# Mutating a nanobody against a DUF4279 domain-containing protein

The starting design is a nanobody (VHH) modelled against a DUF4279 domain-containing protein from Betaproteobacteria. All structures and effects on binding described here come from computer prediction, not from laboratory tests.

Target sequence: MSYIYSVRILIKHPFLRVEEITENMGVEPNFSWNFNDEGKIETMWSLVTWTERERFFFREIGMVVNWLEERSTFIKEINARGGSLMLIVQLSGEENIGDELSSKTMIRVAELGASIGVEVFPNLQRHD

Starting nanobody: EVQLVESGGGLVQAGGSLRLSCVASGIKSKIPFMAWYRQPPGNERDWVATILDEDTDYADSVKGRFTVSRDNAKNTLYLQMNSLEPEDTATYYCWDYFRRIWGQGTLVTVSS

Structure prediction before any mutation:
């Protein structure tokens, strides 16, 4: 049985613009807005990866962390200037699942100045 | 329009080797985060290997036998398959994690 999960890279920043974040990340976001857009008090930059693997939903975190470490100077600058980066595991499905996030990976995430979140979407249909 | 096109499948005897290609068309930029999946006849699609920039990961069933790589100048993802077994028989697909698109697949048949 397949489970759908995704890893969302979420950057928020009081004044960096989407264009600057995109240039430093080297990839276009799925969803974004700039600070001072109508109703927005901060820039939001969001990139989602999609996977159709069984239950090992933290496995992608290690690879994404490796990718982020190539950008560590920029990510530390984000944090130093009042922004944040969160890695969010997005889970959906109907069965009991679990996975382990290793202490080594947690240390690497902390060294980047990032955090890990979990979002659960009960009763969601698979995306294809 | 962005499309992924797999090629290189065919009939091969057990113990043999094949190299699959996945060419990305309709874009000029590299695709940093990709995977190979396979679907055995009558079964669900299974993950085979992932590449993100230079980092790679493999399903336990193929470790040591399969190698994923890419040529960024050609926007091409490769899967080198060695020591093939009948259980490797499947349609092989490439996957773009960011664009959420599949290729059309290429059939690999491993005879005993």
């Amino acid at each position: 049985m397949s489970y759908i999960y995704s890893v969302r890279i979420l950057i928020k920043h009081p004044f960096l613009r989407v264009e600057e974040i995109t240039e430093n990340m080297g990839v276009e976001p799925n969803f974004s807005w700039n600070f001072n857009d109508e109703g927005k008090i901060e820039t939001m930059w969001s990139l989602v990866t999609w996977t159709e693997r069984e239950r090992f939903f933290f496995r992608e975190i290690g690879m994404v962390v490796n990718w982020l470490e190539e950008r560590s100077t920029f990510i530390k600058e984000i944090n130093a200037r009042g922004g944040s980066l969160m890695l969010i595991v997005q889970l959906s499905g109907e069965e009991n699942i679990g996975d382990e996030l290793s202490s080594k990976t947690m240390i690497r995430v902390a060294e980047l100045g990032a955090s890990i979140g979990v979002e659960v979407f009960p009763n969601l249909q698979r995306h294809d | 329009e962005v499309q992924l096109v797999e090629s290189g499948g065919g009939l091969v005897q057990a113990g043999g080797s094949l190299r699959l290609s996945c060419v990305a068309s309709g874009i000029k930029s590299k695709i940093p985060f990709m995977a190979w999946y396979r679907q055995p006849p009558g079964n669900e699609r299974d993950w085979v290997a992932t590449i993100l920039d230079e980092d790679t990961d493999y399903a336990d069933s193929v470790k040591g036998r399969f190698t994923v790589s890419r040529d960024n100048a050609k926007n091409t993802l490769y899967l080198q398959m060695n020591s093939l077994e009948p259980e490797d028989t499947a349609t092989y697909y490439c996957w773009d994690y960011f664009r959420r698109i599949w290729g059309q697949g290429t059939l690999v048949t491993v005879s005993s």

Residues are numbered sequentially along each chain, not by an antibody scheme. The nanobody's CDR2 lies against a target helix bearing Arg59, Met63, Asn66 and Trp67. Its CDR3 meets a target strand bearing Leu47, Thr49, Trp50 and Thr51, which Phe33 of CDR1 also touches. Framework residues add contacts, including the binder's Trp47 against the target's Arg53 and Arg59.

Each variant is built on, and compared with, the best design so far, called the working design.

## D53N

Adding D53N to the binder should make binding weaker. Asp53 in CDR2 hydrogen-bonds to the target's Trp67, while the variant has no reliable predicted pose. Asparagine has nearly the same shape but is neutral, which suggests that the charge matters. Asp53 stays.

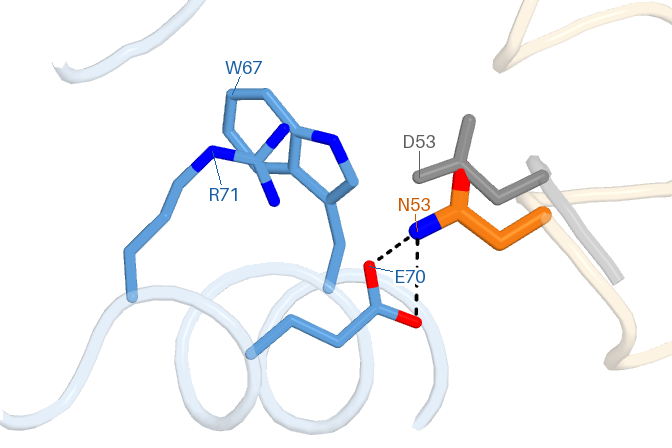
D53N beside the target's Trp67, Glu70 and Arg71, with the old side chain gray, the new one orange and target residues blue. Dashes in these pictures mark polar contacts in a single prediction; the text goes by what most predictions agree on, which may be fewer bonds.

## D55G

Once D55G is introduced, the nanobody is predicted to become a weaker binder. Asp55 in CDR2 rests against the target's Met63 and Asn66 and hydrogen-bonds to the latter. Glycine has no side chain to do either and may loosen the loop. The variant cannot be placed with confidence and is dropped.

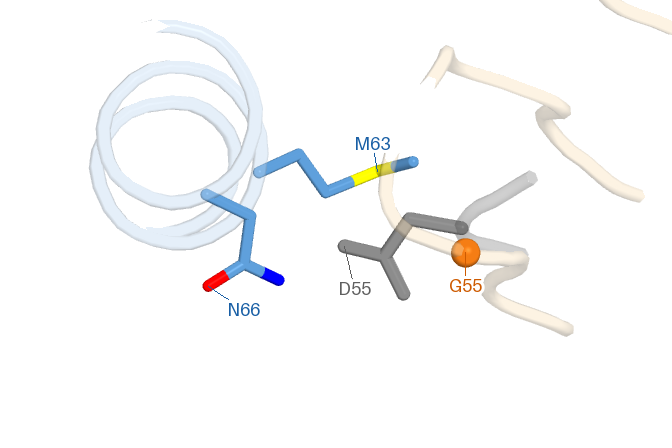
D55G laid onto the earlier design's pose, near the target's Met63 and Asn66.

## P32L

P32L, when placed in the working design, favorably shifts predicted binding. Pro32 in CDR1 makes no consistent target contact, whereas leucine reaches the target's Trp67. The added nonpolar contact plausibly outweighs the loss of the hydrogen bond from the binder's Asp53 to that same ring. Leu32 is carried forward.

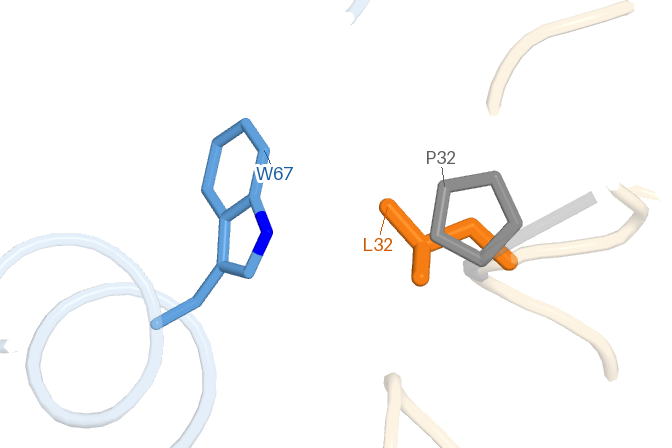
P32L beside the target's Trp67.

## F98Y

Adding F98Y should make binding much weaker. Phe98 in CDR3 sits against the target's Val27, Leu47 and Thr49, a largely nonpolar patch. Tyrosine adds only a hydroxyl, yet no convincing pose emerges, so the patch may lack room or a partner for it. The mutation is rejected.

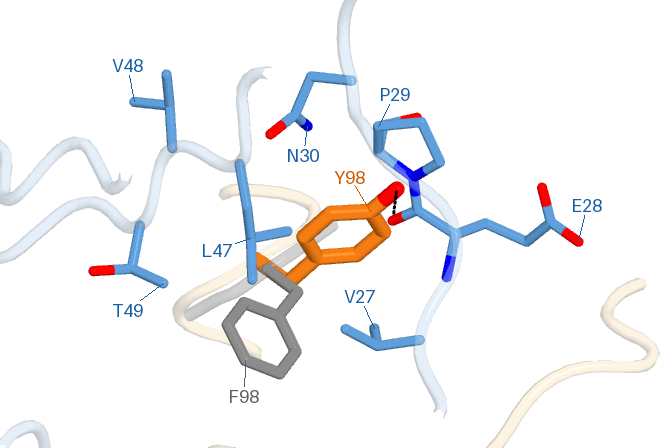
F98Y among the target's Val27, Asn30, Leu47 and Thr49.

## T56P/Y97F

With T56P/Y97F introduced, the nanobody is expected to bind far more weakly. Thr56 in CDR2 only grazes the target's Met63. Tyr97 in CDR3 pairs its backbone with that of the target's Trp50 and lies against Trp50, Thr51 and Glu60.

The variant's pose is uncertain. Proline could distort CDR2, or phenylalanine could be too nonpolar for its neighbors, but the effects cannot be separated. Neither mutation is kept.

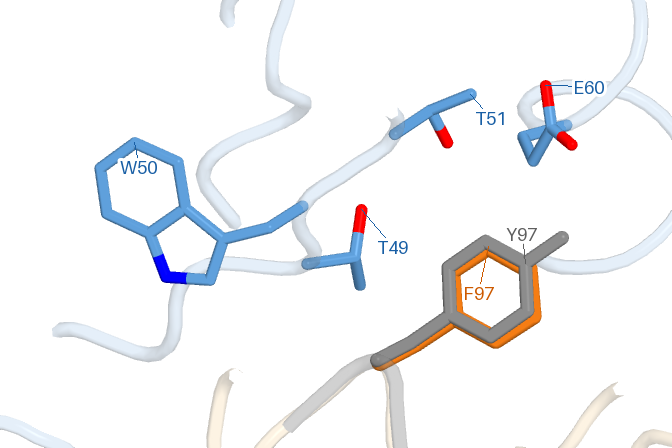
Y97F near the target's Thr49, Trp50, Thr51 and Glu60.

## F98I/R100A

Placing F98I/R100A in the working design shifts predicted binding favorably. Both positions are in CDR3. Ile98 keeps phenylalanine's contact with the target's Leu47 but gives up Val27 and Thr49, while Ala100 touches the target's Trp50 as arginine did. Elsewhere, the binder's Leu32 gains contact with the target's Val27, and its Asp57 with the target's Met63.

Smaller side chains may let the nanobody settle more comfortably, though this variant alone cannot credit either mutation. Both are carried forward.

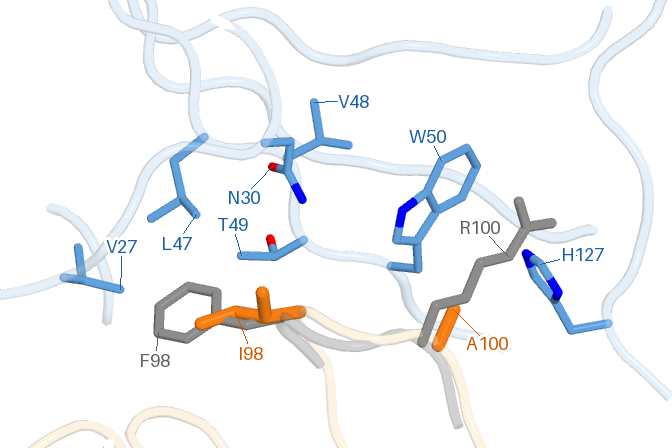
F98I/R100A with the target's Val27, Leu47, Thr49, Trp50 and His127.

## D53S/A100S

Adding D53S/A100S should weaken binding greatly. In the working design, Asp53 rests on the target's Trp67 and forms a salt bridge with its Arg71, while Ala100 lies against the target's Trp50. The serines remove a charge at one site and put a hydroxyl beside an aromatic ring at the other. Either could explain the lack of a dependable pose, and the pair is discarded.

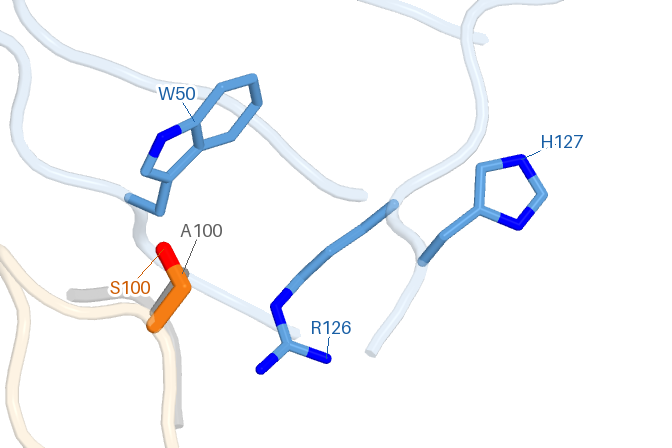
A100S near the target's Trp50, Arg126 and His127.

## A100R

Once A100R is introduced, the nanobody becomes a far weaker binder in the prediction. Alanine's contact with the target's Trp50 gives way to an uncertain pose. This reversion isolates position 100 and shows that alanine matters alongside Ile98. Arginine was accommodated alongside Phe98, so its cost may depend on how the loop sits. Ala100 stays.

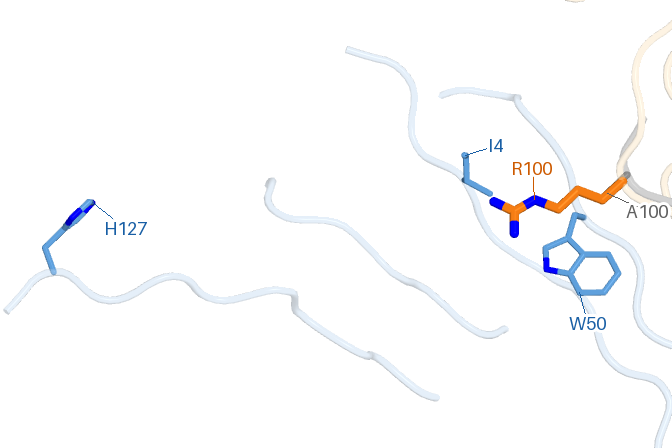
A100R near the target's Ile4, Trp50 and His127.

## A100Q

A100Q, placed in the working design, shifts predicted binding sharply for the worse. Glutamine is neutral but also yields no trustworthy pose, so positive charge alone does not explain the arginine result. A small, nonpolar group seems to suit the target's Trp50 best, and Ala100 is retained.

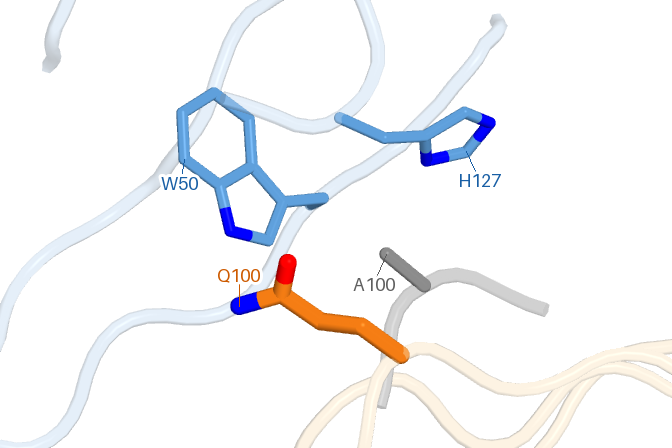
A100Q near the target's Trp50 and His127.

## D53S

Adding D53S alone should make binding weaker. Serine still touches the target's Trp67, but trades the salt bridge with Arg71 for a hydrogen bond to Glu70. The binder's Tyr97 also gains contact with the target's Trp50, without making up the loss.

As with asparagine, removing the negative charge appears costly, so Asp53 stays. The decline is smaller than with D53S/A100S, suggesting that Ser100 did harm of its own.

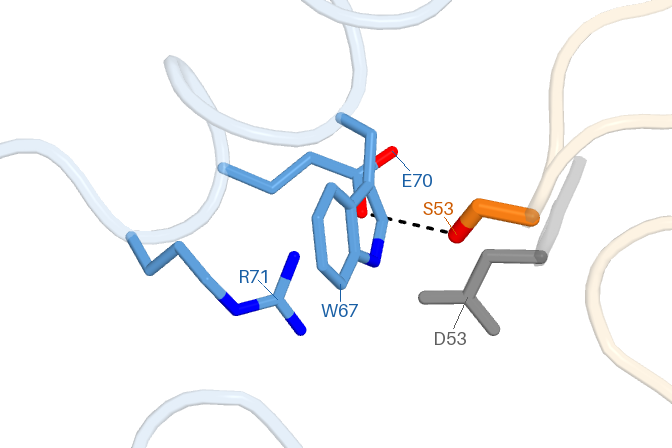
D53S beside the target's Trp67, Glu70 and Arg71.

## L52F

With L52F introduced, the nanobody is predicted to bind neither more tightly nor more weakly. Leu52 in CDR2 lies against the target's Met63, Val64 and Trp67. Phenylalanine retains Met63 and Val64 but loses Trp67, so the larger side chain finds no new partner. The working design keeps leucine.

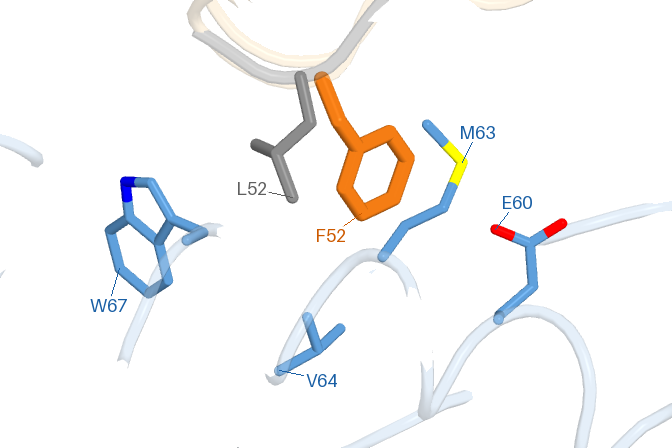
L52F against the target's Glu60, Met63, Val64 and Trp67.

## F33H

F33H, when placed in the working design, shifts predicted binding very unfavorably. Phe33 in CDR1 touches the target's Thr49 and Glu60, spanning strand and helix. Histidine is smaller and more polar, and probably fills this space less well. The model finds no secure placement, and Phe33 stays.

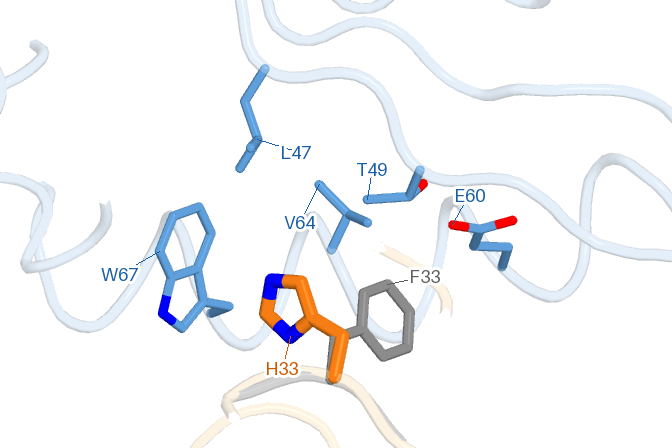
F33H laid onto the earlier design's pose, near the target's Leu47, Thr49, Glu60, Val64 and Trp67.

## W95G

Adding W95G should make binding weaker. Trp95 in CDR3 rests against the target's Trp50 and hydrogen-bonds to its backbone, whereas glycine makes no lasting contact. The binder's Tyr97 also loses the target's Thr51, and its Trp102 loses the target's Glu52, although Ile98 gains a backbone hydrogen bond with the target's Asn30. The large ring appears to support its neighbors as well as making contacts itself, and it is retained.

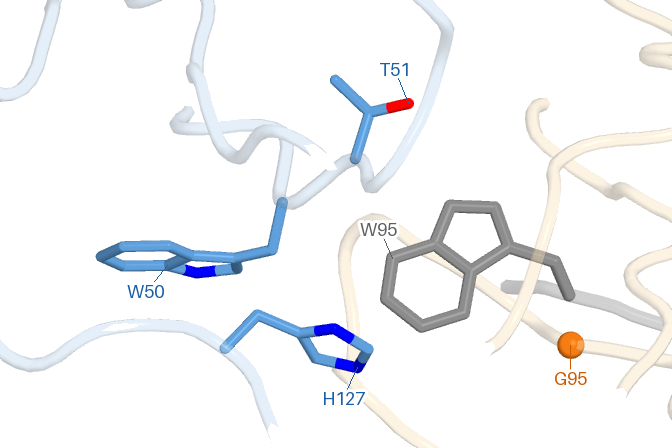
W95G near the target's Trp50, Thr51 and His127.

## Y97K

Once Y97K is introduced, the nanobody is expected to become a tighter binder. Tyr97 pairs its backbone with the target's Trp50 but only leans on Thr51 and Glu60. Lysine preserves the pairing, touches the target's Thr49, adds hydrogen bonds to Thr51 and the Trp50 backbone, and forms a salt bridge with Glu60.

A flexible chain with a positive tip seems to match these oxygen atoms better than an aromatic ring does. Lys97 is carried forward.

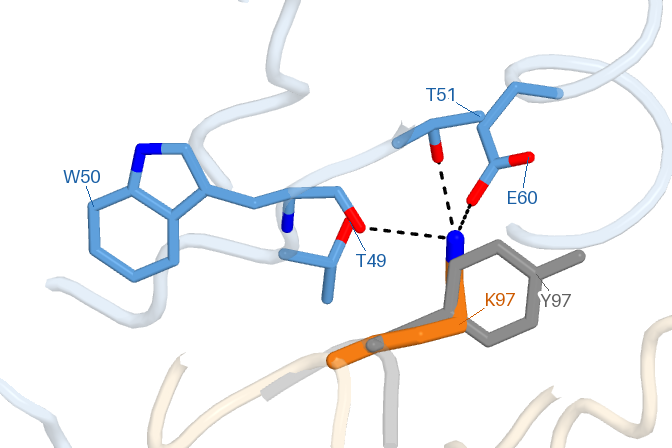
Y97K among the target's Thr49, Trp50, Thr51 and Glu60.

## K30G

K30G, placed in the working design, leaves predicted binding about where it was. Neither lysine nor glycine at this CDR1 position holds a contact with the target, which fits the outcome. The binder's Leu52 picks up the target's Glu60 with no evident benefit. Lys30 stays.

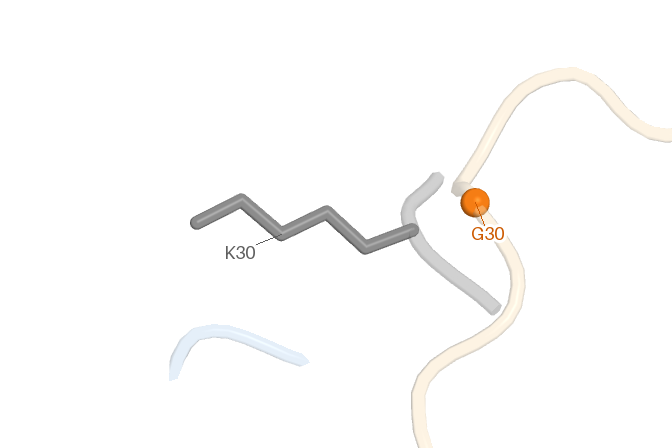
K30G, with no target residue close enough to be drawn.

## L52F with Lys97 present

Adding L52F to this working design should make binding tighter. Leu52 here touches only the target's Met63 and Val64, while phenylalanine also reaches Thr49, Glu60 and Trp67. The binder's Asp53 regains its hydrogen bond to the target's Trp67, though its Asp55 no longer rests against Asn66.

The same mutation made little difference with Tyr97. Both positions border the target's Glu60, so the slimmer lysine may leave room for the ring. Phe52 is carried forward.

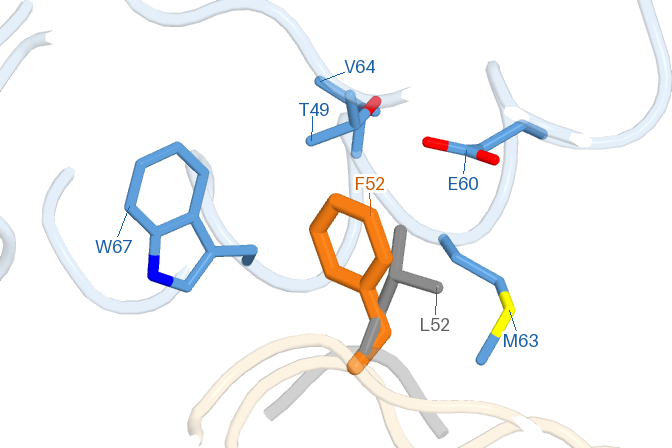
L52F against the target's Thr49, Glu60, Met63, Val64 and Trp67.

## T50K

With T50K introduced, the nanobody is predicted to become a much weaker binder. Both threonine and lysine at this CDR2 position touch the target's Met63, but the binder's Asp53 loses its hydrogen bond to the target's Trp67. That hardly explains so large a decline. A long, positive side chain may fit poorly near the target's Arg59. Thr50 stays.

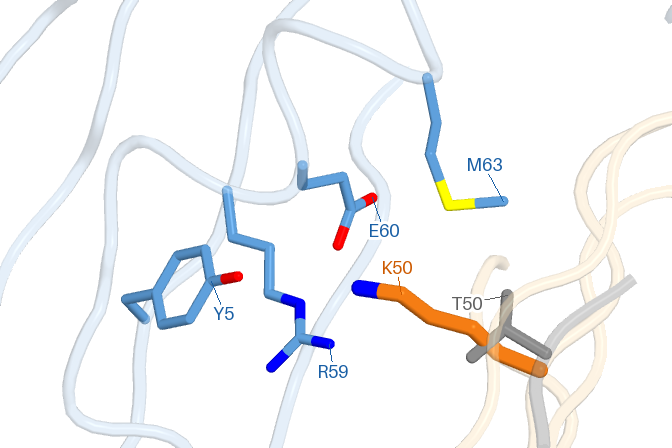
T50K near the target's Tyr5, Arg59, Glu60 and Met63.

## The final design

The best design carries P32L/L52F/Y97K/F98I/R100A. It is predicted to bind far better than the starting nanobody, with a confidently modelled interface.

Final nanobody: EVQLVESGGGLVQAGGSLRLSCVASGIKSKILFMAWYRQPPGNERDWVATIFDEDTDYADSVKGRFTVSRDNAKNTLYLQMNSLEPEDTATYYCWDKIRAIWGQGTLVTVSS

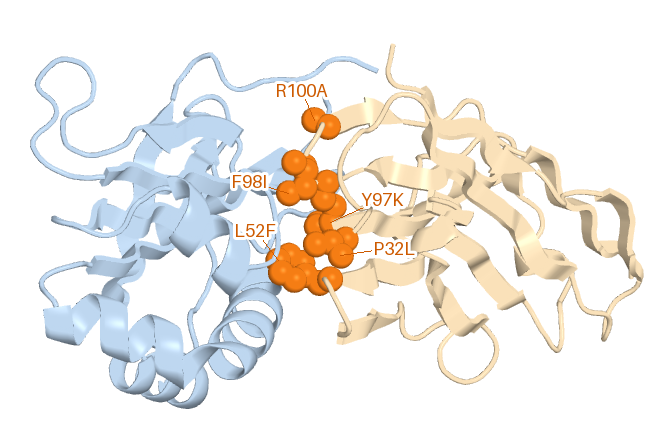
The final complex, with the target pale blue, the binder pale orange and side chains that differ from the start as orange spheres.

## What this target wants from a binder

Along the target's strand, the predictions favor Trp95 and Lys97 in CDR3, both hydrogen-bonded to the backbone of the target's Trp50. The lysine also engages the target's Thr51 and Glu60. Nonpolar side chains complete this side: the binder's small Ala100 against the target's Trp50, Ile98 against Leu47, and Leu32 against Val27.

Between strand and helix, they favor aromatic rings at binder positions 33 and 52, the latter only once Lys97 is present. On the helix, they favor the binder's Asp53 facing the target's Trp67 and Arg71, Asp55 hydrogen-bonded to Asn66, and the compact Thr50 against Met63.

The predictions argue against neutralizing the binder's Asp53, reducing Asp55 or Trp95 to glycine, and placing histidine at 33, lysine at 50 or tyrosine at 98. With Ile98 present, long or polar side chains at 100 are also best avoided.